Mutating a nanobody against a Chloroflexota nucleotidyltransferase

The target was a nucleotidyltransferase from a Chloroflexota bacterium.

Target sequence, possibly a single domain: MTLARLRSRRDDILRIVTANGASNVRVFGSVARAGAGPESDVDLLVDLPSDCRGFDFFGVLDEMRENLRSILACEVDVLSIRGVTAEAQEVADRIRREAIPL

Starting nanobody, numbered sequentially along the chain: QVQLVESGGGLVQAGDSLRLACAASGITDNIKYMGWFRQAPGKEREYIARIRTIDDKTYYADSVKGRYTISRDNAKNTAYLQMNSLKPEDTANYYCAALVKRPGYRPGRFEGYWGQGTQVTVSS

Predicted starting complex, target first:
């Protein structure tokens, strides 16, 4: 999956993301760095509302992943910064720096 | 509409193993995930693991990866947490949770249910 191909599906992606209550969709990882090949995974960063907590948080992320994998026909990961532990803080900082708007 | 009852907690020594069980009852046919959280004294509740009921796919928090295994018995509507190589820092109240997705709910809408918790104490 390339950035250009991903952006051609922007409206479909935004429909799924907003239906799940998420916003501010950004791309990171190999697709954002222009290092993506045809089989590259898609890595998306989203914001979730503050009342999405606890077990619901993981359910919402998993549901977005499943729906996006279905429409994009590739591996998709969806993260939110709130789901990043203190142990992964360096990773979270890197993701924030490299993420670009869809 | 879902009740969760945990069992299997207790006092163990560092290095021991322990198996927790969570029995779900009530209207259980729409449970999408079962999972485990824990809360140590003075800390926020921490996610540990979850299992997806449709295909038994498992997910783990980094803090317990490689030491804990979640599994499920479909016939009993019961989830299990096998905890190996226990450390004193694993001492916590362990909570079972279930996430329900009823037909007709919009994407991202769930009902969450919690058990009462079972105490695990690991002494050095």
């Amino acid at each position: 999956m390339t950035l250009a191909r991903l952006r051609s599906r922007r409206d479909d992606i935004l429909r799924i993301v907003t239906a799940n209550g998420a916003s501010n969709v950004r791309v990171f990882g190999s697709v954002a760095r222009a290092g993506a090949g045809p089989e590259s995974d898609v890595d998306l960063l989203v914001d979730l509302p503050s009342d999405c907590r606890g077990f619901d948080f993981f359910g919402v992320l998993d549901e977005m992943r499943e729906n996006l994998r279905s429409i994009l026909a590739c591996e998709v990961d969806v993260l939110s910064i709130r789901g990043v532990t203190a142990e992964a803080q360096e990773v979270a900082d890197r993701i924030r720096r490299e993420a670009i708007p869809l | 509409q879902v009740q969760l009852v945990e069992s299997g907690g207790g006092l163990v020594q560092a290095g021991d193993s322990l198996r927790l069980a969570c029995a779900a009852s009530g209207i259980t046919d729409n449970i999408k995930y079962m999972g485990w959280f824990r809360q140590a004294p003075g800390k926020e509740r921490e996610y540990i693991a979850r299992i997806r009921t449709i295909d038994d796919k498992t997910y783990y928090a980094d803090s317990v990866k490689g030491r804990y295994t979640i599994s499920r018995d479909n016939a009993k509507n019961t989830a299990y947490l096998q905890m190996n190589s226990l450390k004193p820092e694993d001492t916590a109240n362990y909570y079972c949770a279930a996430l329900v997705k009823r037909p007709g709910y919009r994407p991202g809408r769930f009902e969450g249910y919690w058990g009462q918790g079972t105490q695990v104490t690991v002494s050095s």

All structures and changes in binding described here were predicted by computation, and none was measured.

Introducing Arg50Tyr into the binder's CDR2 was predicted to lower binding. Arg50 had rested against target Phe55 and Phe58 and formed a salt bridge with Asp62, despite lying near the target's like-charged Arg65. Tyrosine could not supply that bridge, but the candidate gave no reliable pose in which to check this explanation. The starting design remained the incumbent.

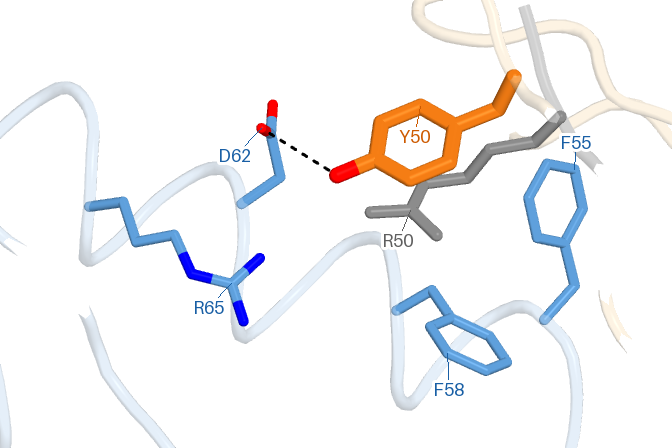
Arg50Tyr, with the old side chain in gray, the new one in orange, and target Phe55, Phe58, Asp62 and Arg65 in blue. Each close-up shows one of several predicted models, with close polar atoms joined by dashes; the discussion ignores those that don't recur across predictions.

Under Lys101Ala/Arg106Leu, both in CDR3, the predicted interface became far weaker. Lys101 had paired with target Glu63, whereas Arg106 had no lasting contact. With both positive charges gone, the binder could not be placed with confidence, and the pair was dropped.

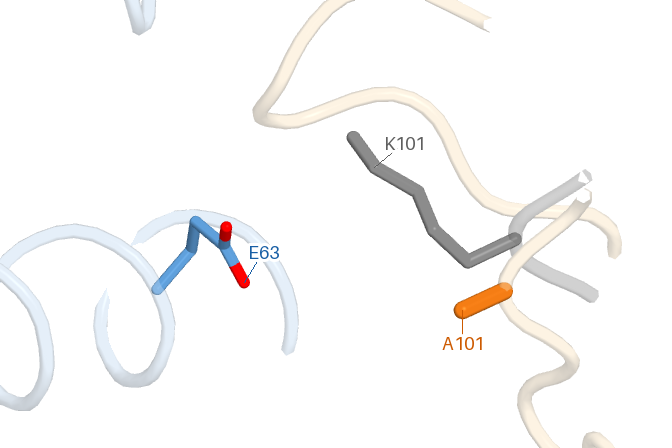
Lys101Ala beside target Glu63.

Adding Arg52Ala/Lys101Pro was expected to make binding much weaker. The mutations removed salt bridges from CDR2 Arg52 to target Glu66 and from Lys101 to target Glu63, and proline may also have strained CDR3. No dependable pose emerged, and the incumbent stood.

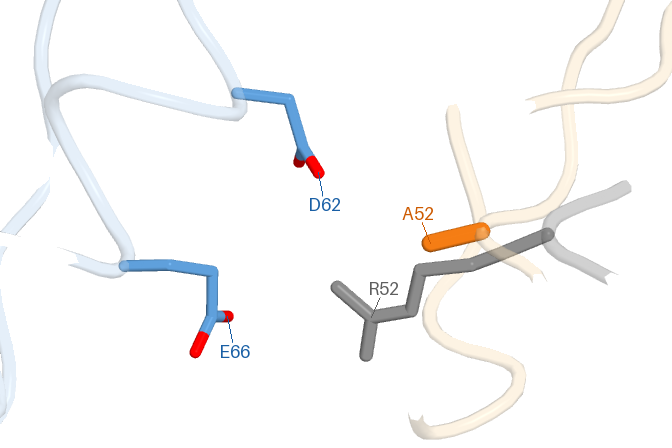
Arg52Ala with target Asp62 and Glu66.

Introducing Lys101Ala alone sharply lowered predicted binding. The pose was again uncertain and the candidate was discarded. Losing this lysine was thus damaging by itself, which suggested that its salt bridge to target Glu63 anchored the loop.

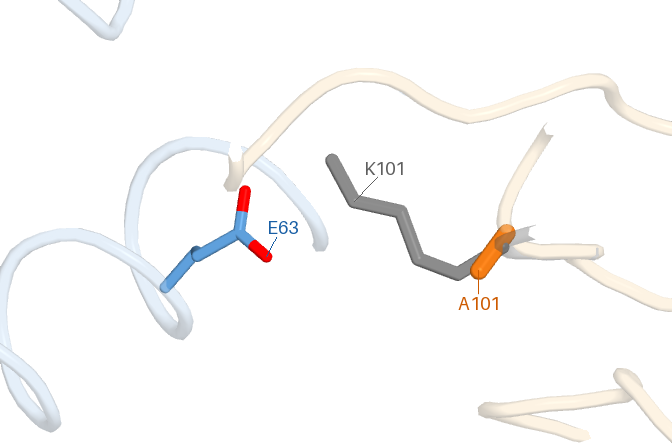
Lys101Ala laid onto the earlier design's pose, near target Glu63.

Under Phe110Leu, the modelled interface became much weaker. This CDR3 ring had covered Gly59, Val60 and Glu63 on a target helix. Glycine leaves a flat patch that suits an aromatic face, and the smaller, branched leucine probably filled it less well. The candidate had no settled pose and was not kept.

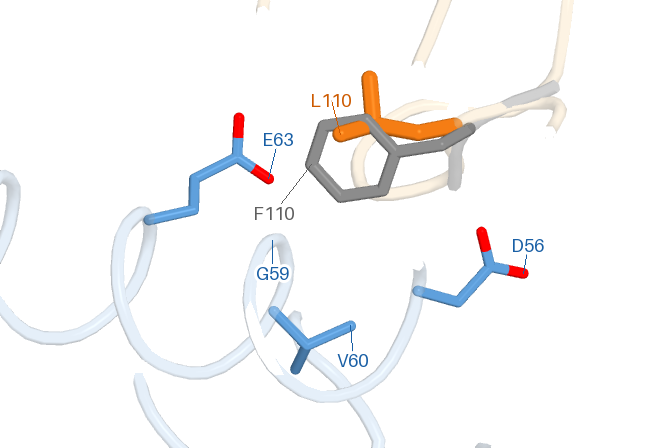
Phe110Leu laid onto the earlier design's pose, with target Asp56, Gly59, Val60 and Glu63.

Adding Tyr33Val in CDR1 made little difference to predicted binding. Tyrosine had touched target Phe55 and Asp62 and hydrogen-bonded to the latter, while valine reached only Phe55. Binder Leu99 also lost target Asp56, but binder Arg52, Ile54 and Pro107 gained contacts with Asp62, Glu66 and Asn20, respectively, perhaps in compensation. The incumbent was unchanged.

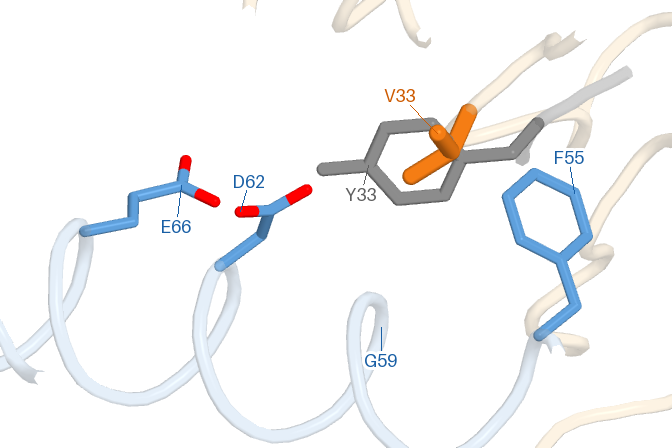
Tyr33Val with target Phe55, Gly59, Asp62 and Glu66.

Introducing Tyr33Phe was predicted to raise binding. The ring still lay against target Phe55 and Asp62, now without the hydrogen bond. Asp62 exchanged its salt bridge to binder Arg50 for bridges to Lys32 and Arg52. Arg52 let go of target Glu66, and Arg50 no longer sat near target Arg65. Removing the hydroxyl may have let the neighboring charges pair more favorably while preserving the packing. This candidate became the incumbent.

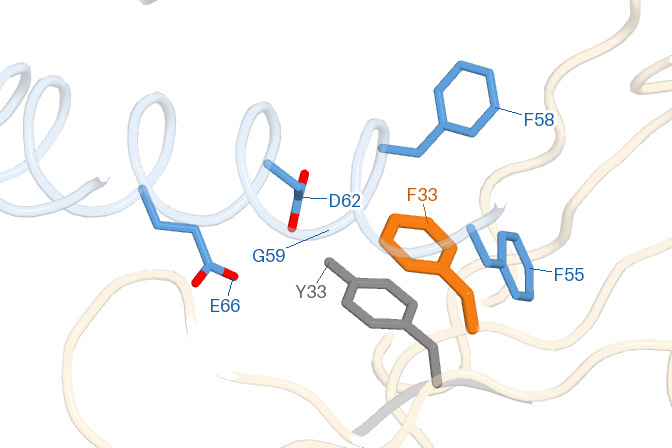
Tyr33Phe with target Phe55, Phe58, Gly59, Asp62 and Glu66.

Under Tyr105Gly in CDR3, the computed interface became weaker. Neither residue made steady contact with the target, so the contacts did not explain the loss. Tyr105 was retained.

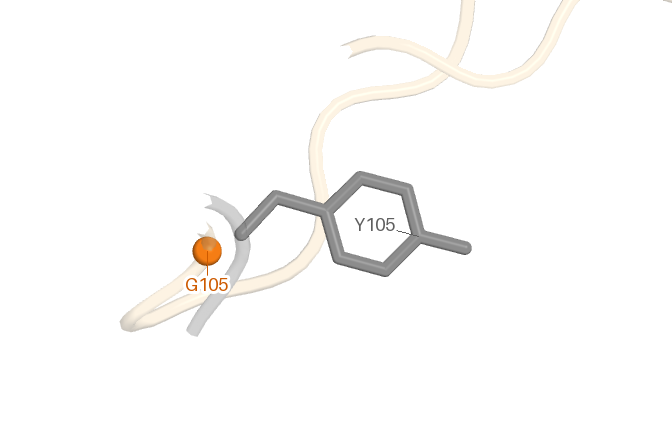
Tyr105Gly, with no target residue close enough to draw.

Adding Lys32Gly in CDR1 was expected to make binding far weaker. In the incumbent, Lys32 lay against target Asp62 and formed salt bridges with it and Glu66. Glycine offered no side chain to this acidic patch and may have loosened the loop. The candidate lacked a trustworthy pose and was set aside.

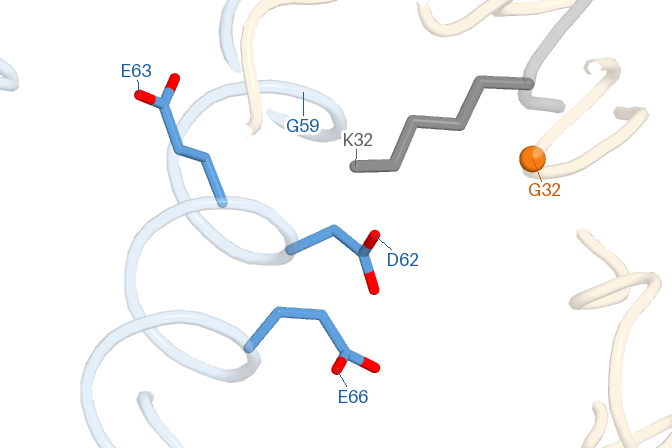
Lys32Gly with target Gly59, Asp62, Glu63 and Glu66.

Introducing Ile31Leu/Gly112Ala raised predicted binding. Position 31 in CDR1 had no steady target contact before or after, while the new methyl group at 112 in CDR3 just grazed target Asp56. Binder Lys32 lost its hold on target Asp62, and Leu99 its contact with Asp56. These changes did not readily explain the gain, and neither mutation could be credited alone. Both entered the incumbent alongside Phe33.

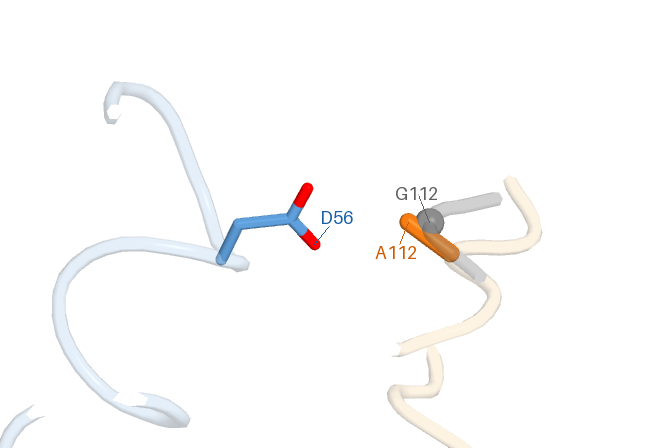
Gly112Ala beside target Asp56.

Under Tyr105Gly, repeated on this new incumbent, the predicted interface again became weaker, and the mutation was rejected. The position still had no stable partner on the target. One possibility was that tyrosine supported the shape of CDR3 where flexible glycine could not.

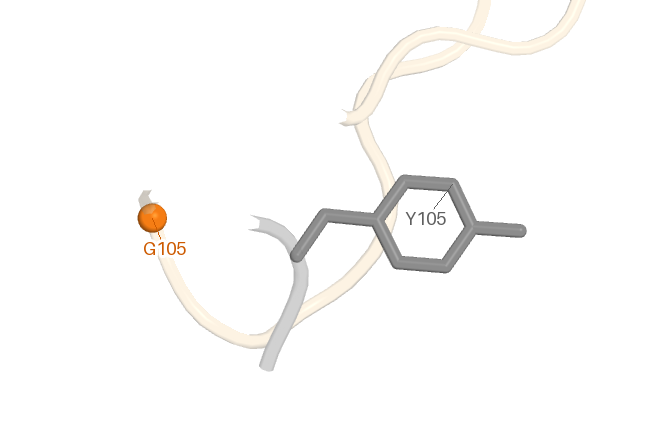
Tyr105Gly, with the old binder laid onto the new pose and no target residue near enough to show.

Adding Arg52Tyr/Ala97Phe made modelled binding much weaker. Tyr52 replaced a salt bridge to target Asp62 with simple packing, though it also removed a positive charge near target Arg65. Phe97 in CDR3 touched target Phe55, as alanine had, but the pose shifted. Binder Phe33, Tyr47 and Arg50 lost Asp62, Phe58 and Phe55, respectively, while Lys32 gained bridges to Asp62 and Glu63. The lost charge, the added bulk or both could have been responsible, and neither mutation was kept.

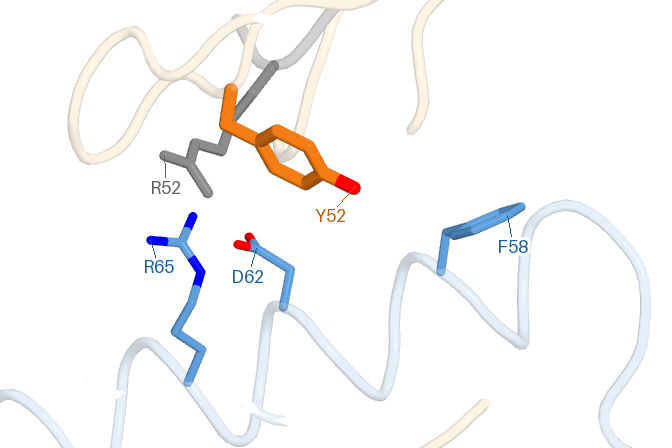
Arg52Tyr with target Phe58, Asp62 and Arg65.

Introducing Gly108Pro in CDR3 was predicted to lower binding. The glycine backbone had hydrogen-bonded to target Asn20 and Glu63, whereas proline only brushed these residues and Ala19. Proline lacks an amide hydrogen and restricts the backbone, so it probably disturbed this close approach. Binder Pro107 lost Ala19 and Phe110 lost Glu63, and new contacts from Lys32 and Phe33 did not make up the difference. Gly108 stayed.

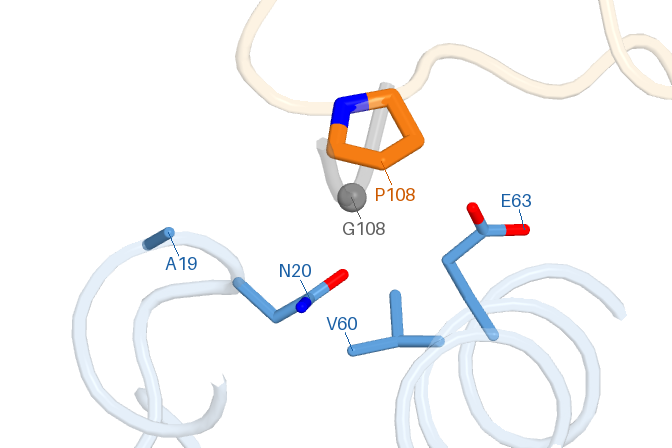
Gly108Pro with target Ala19, Asn20, Val60 and Glu63.

Under Phe33Leu, the computed interface became weaker. Leucine kept target Phe55 and reached Phe58 but lost Asp62. A flat ring apparently fitted this boundary between aromatic and acidic residues better than a branched chain, and Phe33 was retained.

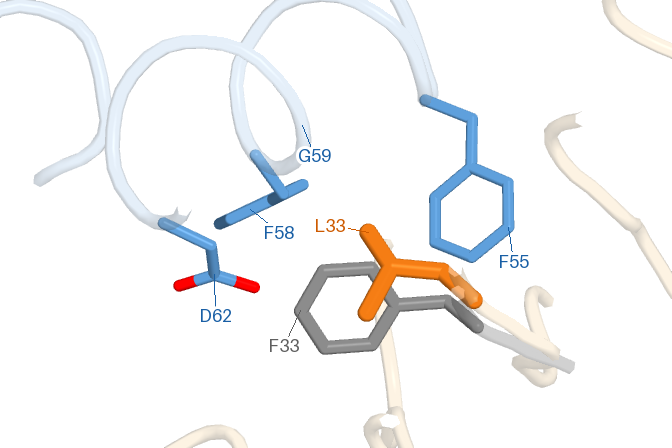
Phe33Leu with target Phe55, Phe58, Gly59 and Asp62.

Adding Lys101Arg/Phe110Leu was expected to make binding far weaker. Arg101 bridged target Glu66 as well as Glu63, Leu110 touched the same residues as the ring, and Lys32 gained contacts. However, binder Gly108 lost its backbone hydrogen bonds to Asn20 and Glu63. Phe110Leu had been harmful alone and was the likelier cause, leaving the arginine's effect unresolved. The pair was dropped.

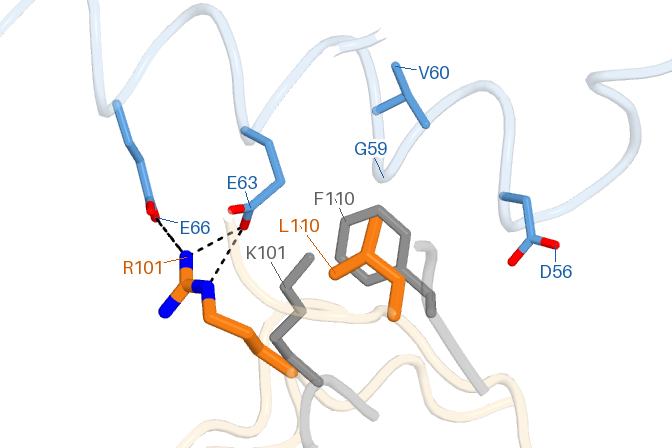
Lys101Arg/Phe110Leu with target Asp56, Gly59, Val60, Glu63 and Glu66.

Introducing Phe33Glu greatly lowered predicted binding. Glutamate still touched target Phe55 but put a negative charge beside Asp62, whose salt bridge passed from binder Arg52 back to Arg50. Repulsion probably compounded the loss of the ring, and the incumbent stood.

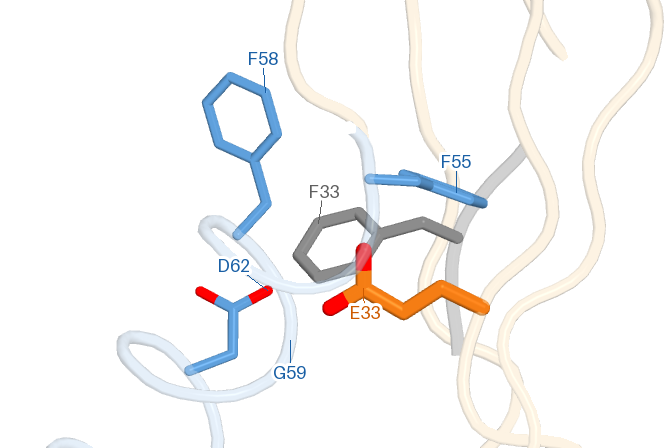
Phe33Glu with target Phe55, Phe58, Gly59 and Asp62.

Under Pro107Phe/Gly108Glu, the modelled interface became weaker. Position 107 left target Ala19 for Pro49, Cys52 and Val60, while Glu108 had no lasting contact in place of glycine's backbone hydrogen bonds. Binder Lys32, Arg106 and Arg109 found new partners, but these seemingly could not replace the original seating of the loop. The mutations were not tested separately, and both were discarded.

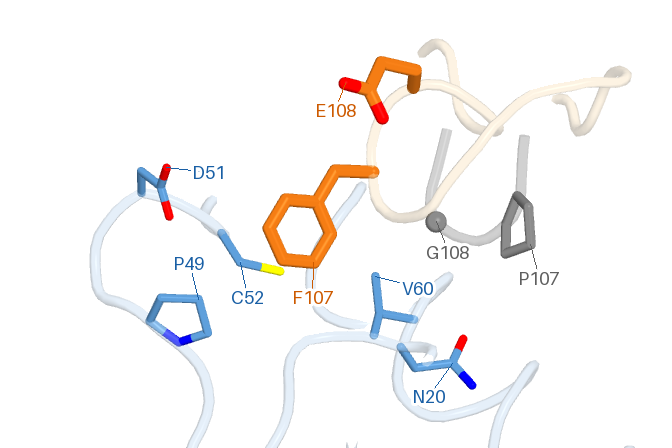
Pro107Phe/Gly108Glu, with the old binder laid onto the new pose, near target Asn20, Pro49, Asp51, Cys52 and Val60.

Adding Lys32Tyr was predicted to make binding tighter. Lysine's salt bridge to target Glu66 gave way to a tyrosine that leaned on Asp62 and hydrogen-bonded to it. Binder Arg52 picked up Glu66, and Phe33 extended onto target Phe58 and Gly59. The gain plausibly came from fuller packing with both acids still paired. This candidate became the incumbent.

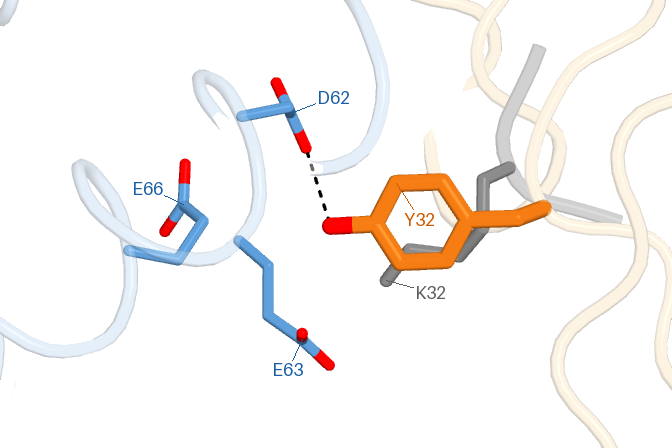
Lys32Tyr with target Asp62, Glu63 and Glu66.

Introducing Ala97Met lowered predicted binding by a wide margin. Alanine had sat against target Phe55, but methionine made no steady contact and the pose moved. Binder Phe33 and Arg50 both lost Phe55, although Phe37, Pro107 and Arg109 gained contacts elsewhere. Together with the shift under Arg52Tyr/Ala97Phe, this suggested little room for a large side chain at 97. The mutation was not kept.

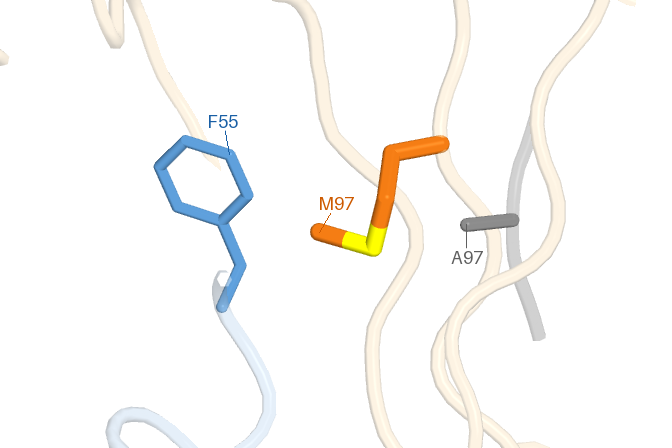
Ala97Met beside target Phe55.

The best design carried Ile31Leu/Lys32Tyr/Tyr33Phe/Gly112Ala. It had a confidently modelled interface and was predicted to bind far better than the starting nanobody.

Final sequence: QVQLVESGGGLVQAGDSLRLACAASGITDNLYFMGWFRQAPGKEREYIARIRTIDDKTYYADSVKGRYTISRDNAKNTAYLQMNSLKPEDTANYYCAALVKRPGYRPGRFEAYWGQGTQVTVSS

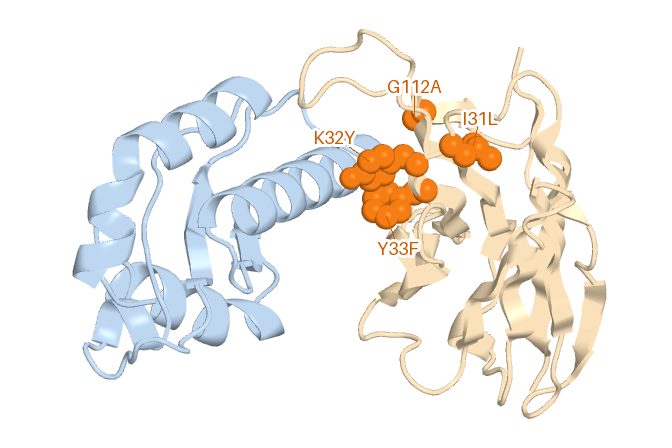
The whole final complex, with the target in pale blue, the binder in pale orange and the mutated side chains as orange spheres.

The predictions favored a binder that enclosed target Phe55 and Phe58 with Phe33, Phe37, Tyr47, Arg50, Ala97 and Leu99. Phenylalanine was the best residue tried at 33, arginine was preferred to tyrosine at 50, and position 97 did best kept small. Along the target's acidic stretch, they favored Tyr32 hydrogen-bonding to Asp62 and Lys101 pairing with Glu63, with Arg52 bridging Asp62 and Glu66 in the best design. In CDR3 they favored the Phe110 ring over target Gly59 and Val60, and a glycine at 108 whose backbone could reach Asn20 and Glu63. Leu31 and Ala112 were supported only as a pair. The changes to avoid were an acid at 33, bulk at 97, leucine at 110, loss of the charge at 101, replacement of Gly108, and glycine at either 32 or 105.